The target is 2,4-dihydroxyhept-2-ene-1,7-dioic acid aldolase from Gammaproteobacteria: MADCSAVIATSNGLGYLKKLCIHFAQKVEADWQDHSGYVQFAMGRCELSATDGQLAVRCRADNDHDLQLVADTVKSHFDRFAVRDRLVLHWD

The starting binder is an antibody Fv: VH: QVQLVQSGAEVKKPGSSVKVSCKASGGNFSEDSIHWVRQAPGQGLEWIGRITTLIDKANYNQKFKGRATITADKSTSTAYMELSSLRSEDTAVYYCARLVFIGPDIEIYWGQGTLVTVSS VL: QIQLTQSPSSLSASVGDRVTITCSASSSVYLVYWYQQKPGKAPKAWIYYTDKLESGVPSRFSGSGSGTDYTLTISSLQPEDFATYYCQQLGIKPSTFGGGTKVEIK

Predicted structure:
Amino acid sequence: MADCSAVIATSNGLGYLKKLCIHFAQKVEADWQDHSGYVQFAMGRCELSATDGQLAVRCRADNDHDLQLVADTVKSHFDRFAVRDRLVLHWD
Amino acid sequence: QVQLVQSGAEVKKPGSSVKVSCKASGGNFSEDSIHWVRQAPGQGLEWIGRITTLIDKANYNQKFKGRATITADKSTSTAYMELSSLRSEDTAVYYCARLVFIGPDIEIYWGQGTLVTVSS
Amino acid sequence: QIQLTQSPSSLSASVGDRVTITCSASSSVYLVYWYQQKPGKAPKAWIYYTDKLESGVPSRFSGSGSGTDYTLTISSLQPEDFATYYCQQLGIKPSTFGGGTKVEIK
Repeated sequence: MADCSAVIATSNGLGYLKKLCIHFAQKVEADWQDHSGYVQFAMGRCELSATDGQLAVRCRADNDHDLQLVADTVKSHFDRFAVRDRLVLHWD
Repeated sequence: QVQLVQSGAEVKKPGSSVKVSCKASGGNFSEDSIHWVRQAPGQGLEWIGRITTLIDKANYNQKFKGRATITADKSTSTAYMELSSLRSEDTAVYYCARLVFIGPDIEIYWGQGTLVTVSS
Repeated sequence: QIQLTQSPSSLSASVGDRVTITCSASSSVYLVYWYQQKPGKAPKAWIYYTDKLESGVPSRFSGSGSGTDYTLTISSLQPEDFATYYCQQLGIKPSTFGGGTKVEIK
């Protein structure tokens, strides 16, 4: 089991969480409730939480290759949504 | 080339059902989202629901709960919307719309529309 | 259910004019789409993710907004821009459309 995480400082963490979950629900199993959300990819899972000026993102998969696919997909979408705020997701 | 072709116009009596088909070509149907939207004569657009084809999961506008059924057949790349217990107020053009994902971006394609007329 | 209110419901403008169409939501929304529809035709996707142009859409079109207030702007109106424009929010169930704005060329 491989995982990675990131924390993004933003006052719009819940907004990004909802954009990501709403977008991915078009393609895979994804949803959100309150300040938490998830995206279930075929090769792994991403979990999101928004608290106190932060967005926390955690991805996991069975191996490093699948983890990279999940992480790259989540990052590319977040970065695309966050261009106007000039935010970029960096994995820890 | 992505295209959506819908079944032909239908005339139905109140109380009956209609099933509209939407055949997709191009792209990868099993990775897309298919939405159903209707437009009554001279009116705006109304969302009926969608299907996420990869996981075969449908979501509906509560207004149509119990009357609308949205399905997909991956082997024929065809989505279906069935509406039961038809009323004259259901007279509309019914559209399918396909969300095709390109990395973090999307392209949205619409079918040509299917006129369903409900009259006695 | 999120109500989307478009303003104006119709407008008439000259070629070259700057046109702004608004879409106001009854509460916050997150992903807003715009569609162009000409008489007798299916809608065409025009703007996605609030401010991104679909392929083939002229650069004179732009979108902006956040929260409850969104706009579509045509910087220099052309004769081919005659159409009805709809906004849509996708993600707060049920998805909803604005009532449309009809743009007529003088």

Numbering runs sequentially along each chain, and binder residues are marked heavy or light. All structures and binding effects here are computed, and none has been measured.

The site spans two helical stretches of the target, G15 to K27 and S76 to R84, plus the loop and strand from V28 to W32. Several binder loops converge on target Q26. Around it, heavy K57 pairs with target E29, heavy D105 with target R80, and light D51 with target R84.

## Trial 1: heavy 55

The predicted verdict on heavy I55V is worsened binding. This CDR-H2 isoleucine rests against target V28 and E29, whereas valine only grazes V28, so the extra reach probably matters. The starting design remains the baseline.

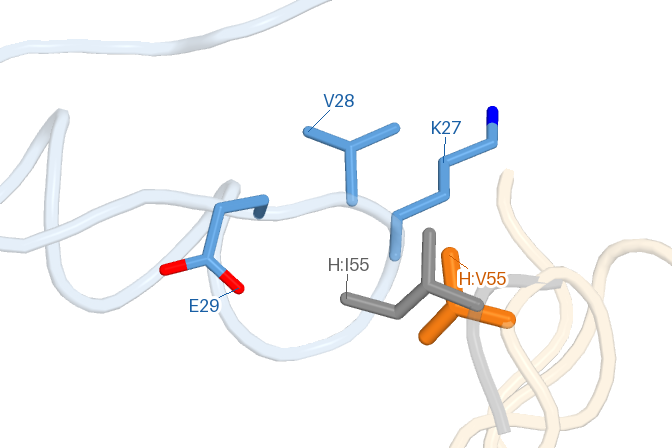
Heavy I55V beside target K27, V28 and E29, with the old side chain gray, the new one orange and the target blue. The close-ups each come from a single predicted structure, whose polar contacts are dashed; the discussion ignores those that don't recur across predictions.

## Trial 2: light 49

My read on light Y49R is probably a large loss in affinity. The CDR-L2 tyrosine hydrogen-bonds to target H23 and leans on F81. Arginine cannot be placed reliably, so I can only infer that this spot prefers a polar aromatic. Tyrosine stays.

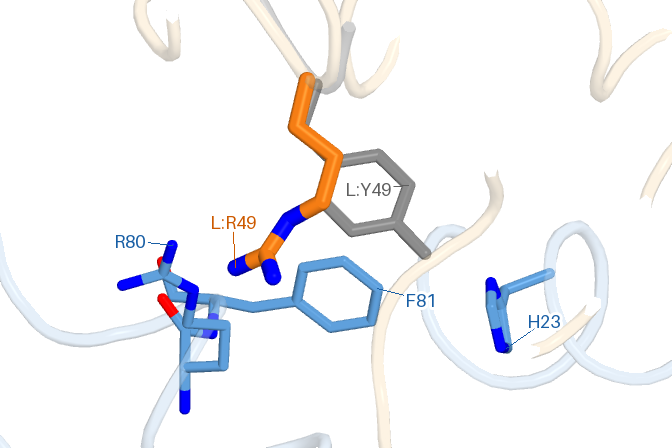
Light Y49R, laid onto the earlier design's pose, near target H23, R80 and F81.

## Trial 3: light 52

Following light K52F, the target should be bound better than by the baseline. Both side chains lie against target R80 from CDR-L2. Phenylalanine removes a close positive charge, though that alone does not establish repulsion as the cause. This becomes the baseline.

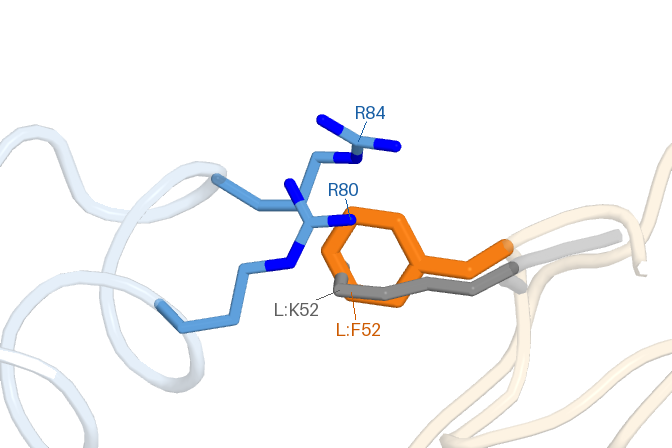
Light K52F beside target R80 and R84.

## Trial 4: heavy 52 and 54

Heavy T52L + L54R is predicted to render the binder far less potent, and is dropped. In CDR-H2, the new leucine cannot make threonine's hydrogen bond to the target A25 backbone, while arginine merely brushes target A42. Heavy H35 also loses its bond to target Q26. New bonds from heavy S33 and R50 apparently fail to compensate, and either mutation could be responsible.

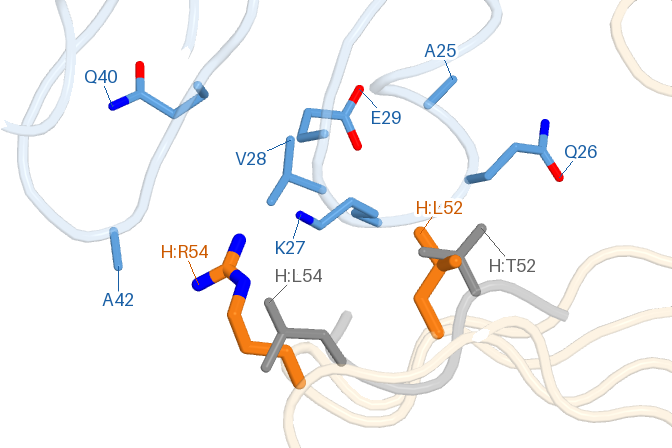
Heavy T52L + L54R with target A25 to E29 and A42.

## Trial 5: light 33 and 92

Adding light Y33H + I92T should make binding tighter, and both carry forward. Neither new residue, in CDR-L1 and CDR-L3 respectively, holds a steady target contact in this model. The benefit may be indirect: light K93 gains a salt bridge to target D31, although light Y30 loses its hydrogen bond to target K18.

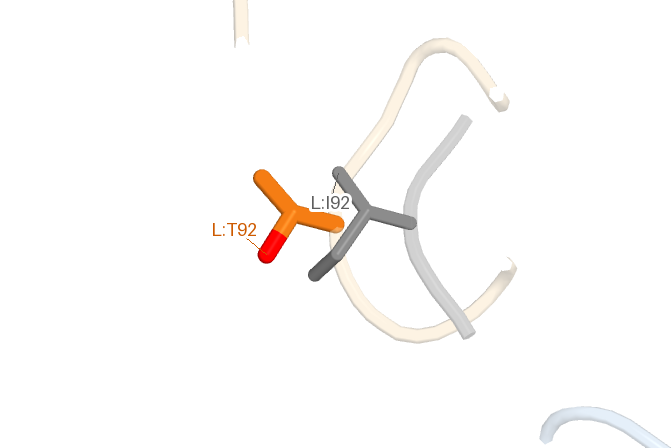
Light I92T, with no target residue close enough to draw.

## Trial 6: light 31

For light L31E, the computed verdict is much worse binding. The CDR-L1 leucine covers target K19 and I22. Glutamate forms a salt bridge with K19 but lets go of I22, suggesting that hydrophobic cover is worth more here than a charge pair. Leucine stays.

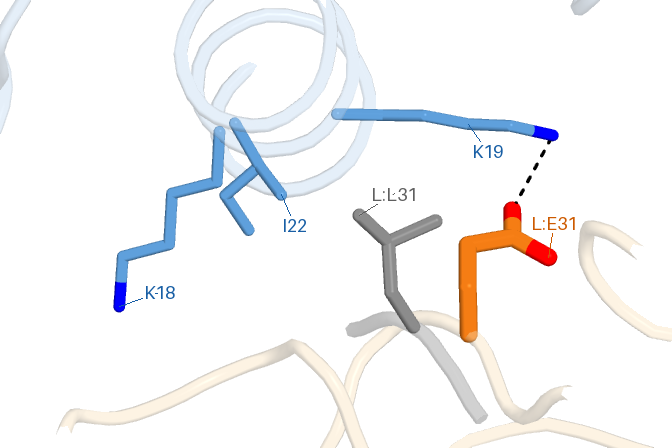
Light L31E beside target K18, K19 and I22.

## Trial 7: heavy 104

I read heavy P104G as a probable large drop in affinity. The CDR-H3 proline nestles against target H77, R80 and F81, while glycine makes only glancing contacts. Losing the ring likely costs both buried surface and loop rigidity. The baseline stands.

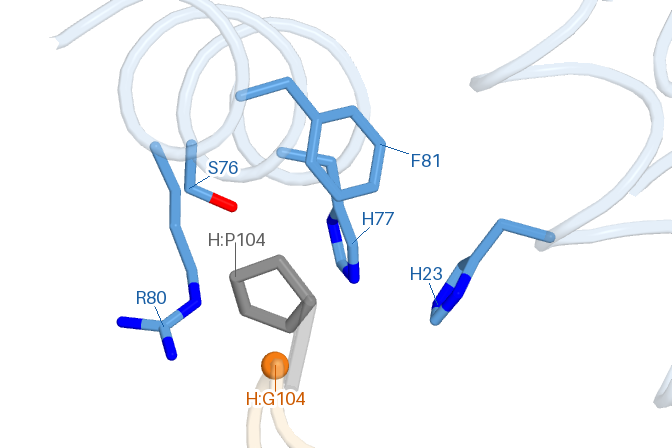
Heavy P104G among target H23, H77, R80 and F81.

## Trial 8: heavy 52 and 106

After heavy T52V + I106L, the target is expected to be bound less well, so neither is kept. Valine preserves threonine's contacts with target Q26 and K27 but lacks the hydroxyl that bonds to the A25 backbone. Leucine gives up a faint contact with target H23. Both replacements of heavy T52 point toward that hydroxyl, though neither isolates it.

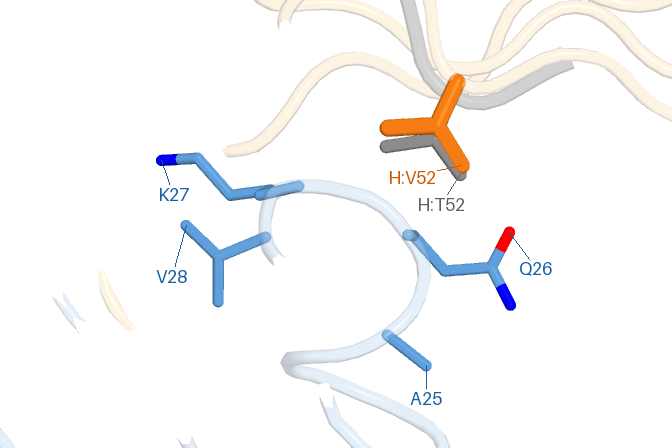
Heavy T52V beside target A25 to V28.

## Trial 9: heavy 54 and light 93

Heavy L54D + light K93D leaves the binder less potent in the prediction. Heavy 54 stays marginal to the interface, but light 93 loses its salt bridge to target D31 and its contact with W32. I suspect that charge reversal, though the pair cannot prove it. Both are discarded.

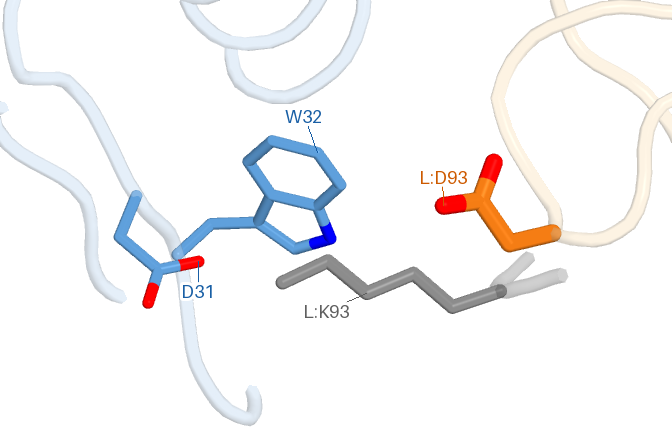
Light K93D beside target D31 and W32.

## Trial 10: heavy 33 and light 30

Adding heavy S33R + light Y30H should make binding far weaker. In the baseline, which stands, the CDR-H1 serine meets target Q26 and the CDR-L1 tyrosine lies along target L14, G15 and K18. The variant has no dependable placement, so its contacts cannot explain the loss.

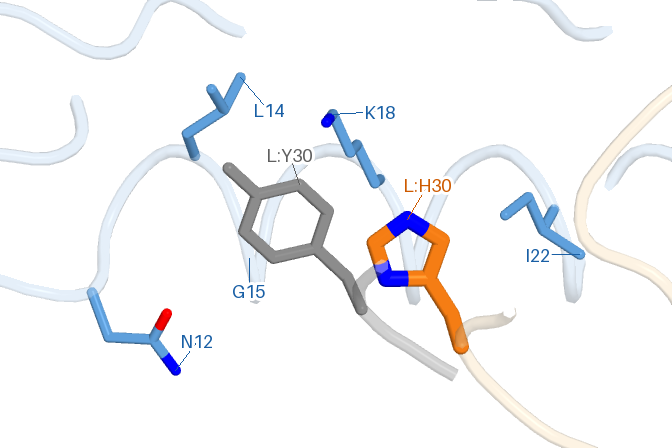
Light Y30H near target L14, G15, K18 and I22.

## Trial 11: light 52 and 94

The modelled verdict on light F52R + P94T is improved binding, giving a new baseline. Arginine still lies against target R80 and adds a hydrogen bond to its backbone, despite the like charge. Light 94, in CDR-L3, has no stable target contact before or after. Credit cannot be divided, but a positive charge at light 52 is evidently tolerated.

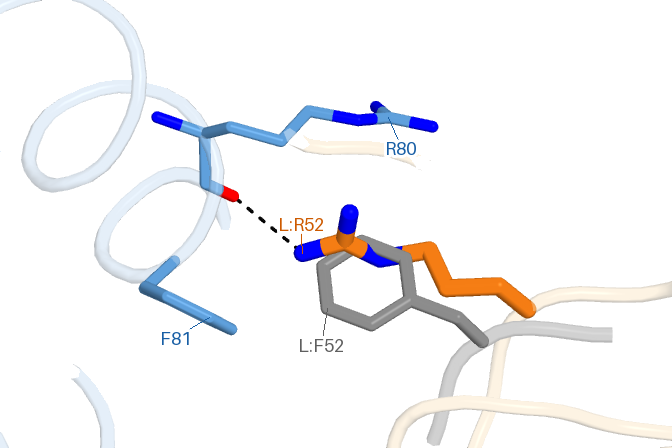
Light F52R beside target R80 and F81.

## Trial 12: light 52

My read on light R52A is probably no real difference in affinity. Alanine loses the backbone bond and scarcely reaches target R80, while heavy D105 settles against that residue, perhaps compensating. Arginine looks dispensable, though it remains in the baseline.

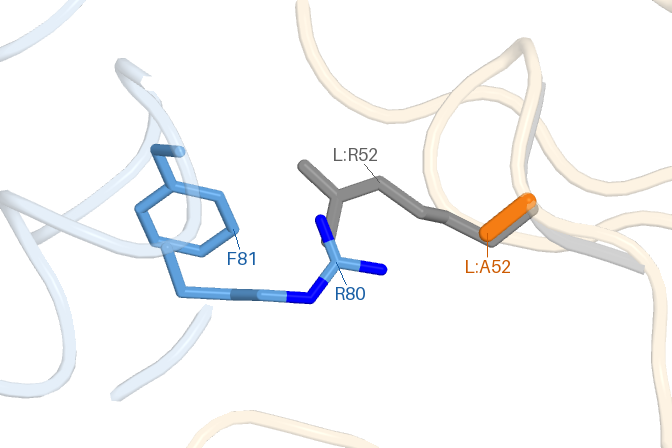
Light R52A beside target R80 and F81.

## Trial 13: heavy 103 and light 92

Following heavy G103S + light T92Y, the target should be bound worse, and the baseline holds. Serine loses the glycine's backbone hydrogen bond to target H77. Light T92 by now sits against target C21, I22 and A25 and bonds to D31; tyrosine keeps that bond but trades the helix contacts for W32. The light K93 salt bridge also goes. Either mutation may be too bulky.

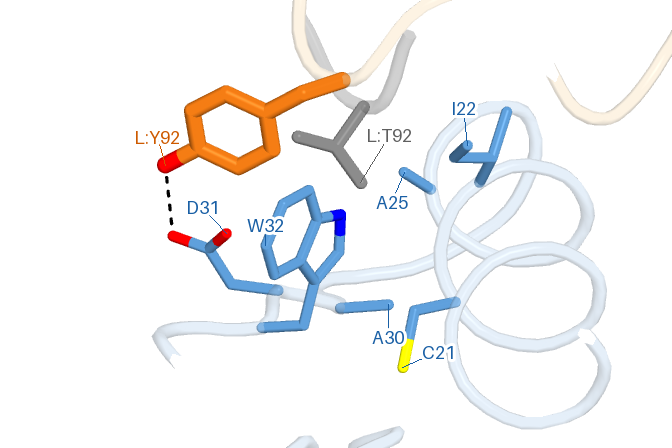
Light T92Y among target C21, I22, A25, D31 and W32.

## Trial 14: light 30

Light Y30E is predicted to render the binder more potent, and it joins the baseline. Glutamate gives up target G15, keeps I22 and replaces tyrosine's hydrogen bond to K18 with a salt bridge, the likeliest source of the gain. Light Y49 also picks up a hydrogen bond to target Q26.

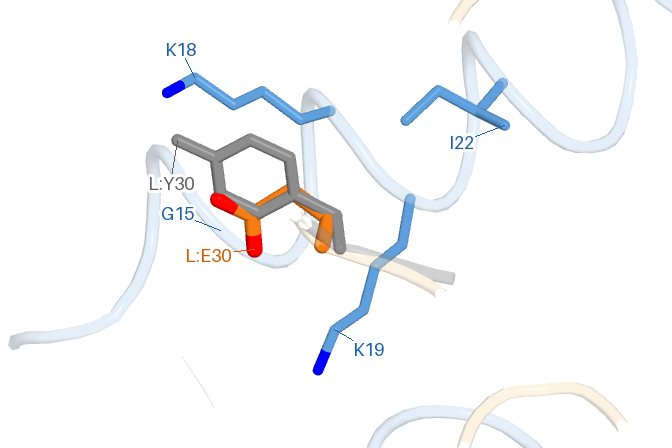
Light Y30E beside target G15, K18, K19 and I22.

## Trial 15: heavy 33 and 99

Adding heavy S33Y + L99N should leave binding about the same. Tyrosine contacts target Q26 as serine does, and the CDR-H3 asparagine turns a slight touch on Q26 into a hydrogen bond. That bond may only repay the cost of stripping water from the amide. Neither is retained.

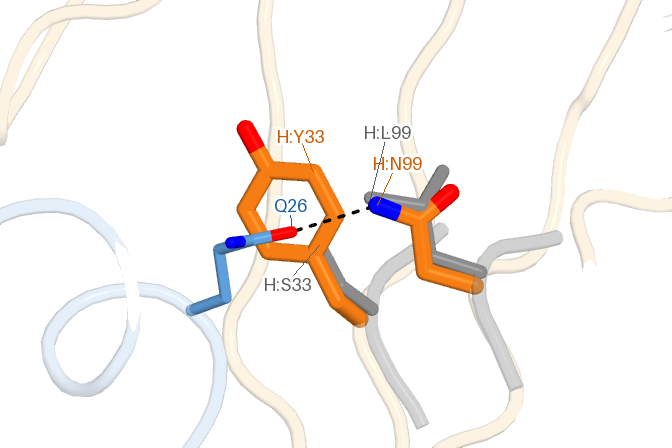
Heavy S33Y + L99N around target Q26.

## Trial 16: light 90

For light L90H, the predicted verdict is worsened binding. The CDR-L3 leucine skims target I22 and Q26. Histidine bonds to Q26, as does heavy H35, but light Y49 loses its own Q26 bond and its packing against target H23. That seems a poor trade, and leucine stays.

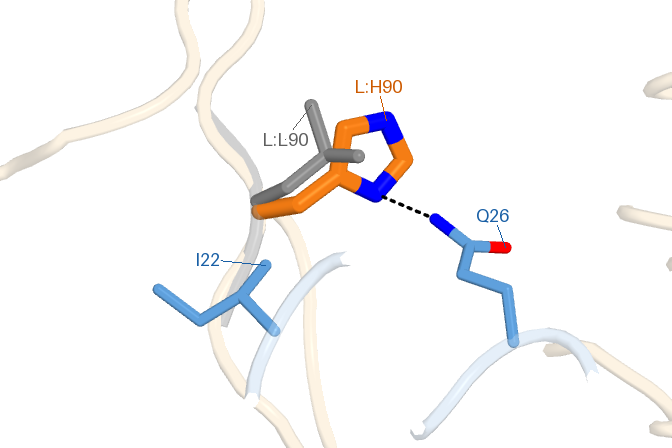
Light L90H beside target I22 and Q26.

## Trial 17: light 51 and 52

I read light D51E + R52W as probably making no real difference to affinity. Glutamate preserves the salt bridge to target R84, and tryptophan covers target R80 and F81 much as arginine does. The baseline is unchanged.

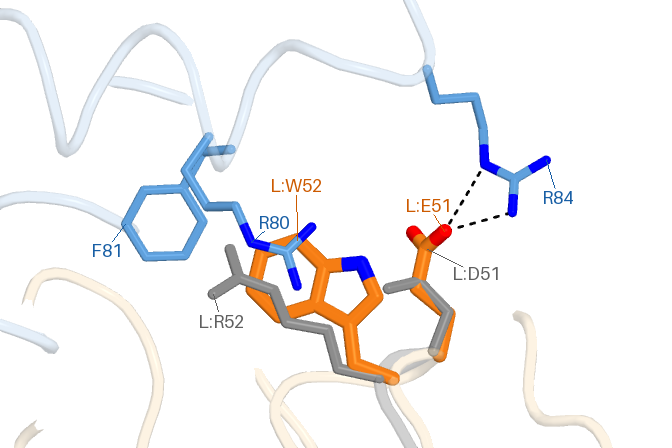
Light D51E + R52W beside target R80, F81 and R84.

## What the target wants

The best design is the baseline from trial 14: VH: QVQLVQSGAEVKKPGSSVKVSCKASGGNFSEDSIHWVRQAPGQGLEWIGRITTLIDKANYNQKFKGRATITADKSTSTAYMELSSLRSEDTAVYYCARLVFIGPDIEIYWGQGTLVTVSS VL: QIQLTQSPSSLSASVGDRVTITCSASSSVELVHWYQQKPGKAPKAWIYYTDRLESGVPSRFSGSGSGTDYTLTISSLQPEDFATYYCQQLGTKTSTFGGGTKVEIK

It carries light Y30E + Y33H + K52R + I92T + P94T on an unchanged heavy chain. It is predicted to bind far better than the start, with a confidently modelled interface.

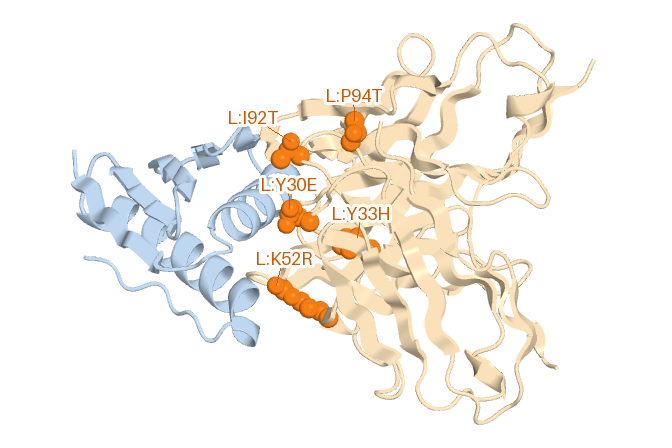
The final complex, with the target pale blue, the binder pale orange and side chains that differ from the start as orange spheres.

The predictions favor complementary charges around the site: acids at light 30, light 51 and heavy 105 for target K18, R84 and R80, and lysines at heavy 57 and light 93 for target E29 and D31. Between them, they favor hydrophobic contact from light L31 and heavy I55, F101 and P104, with tyrosine at light 49. Small residues at heavy T52, heavy G103 and light T92 look worth keeping, although that evidence comes from paired mutations. Light 52 accepts varied side chains.

The models argue against shortening heavy I55, removing the heavy P104 ring, or putting glutamate at light 31 or arginine at light 49. Adding hydrogen-bond partners for target Q26 at heavy 99 or light 90 brings no predicted gain in these trials.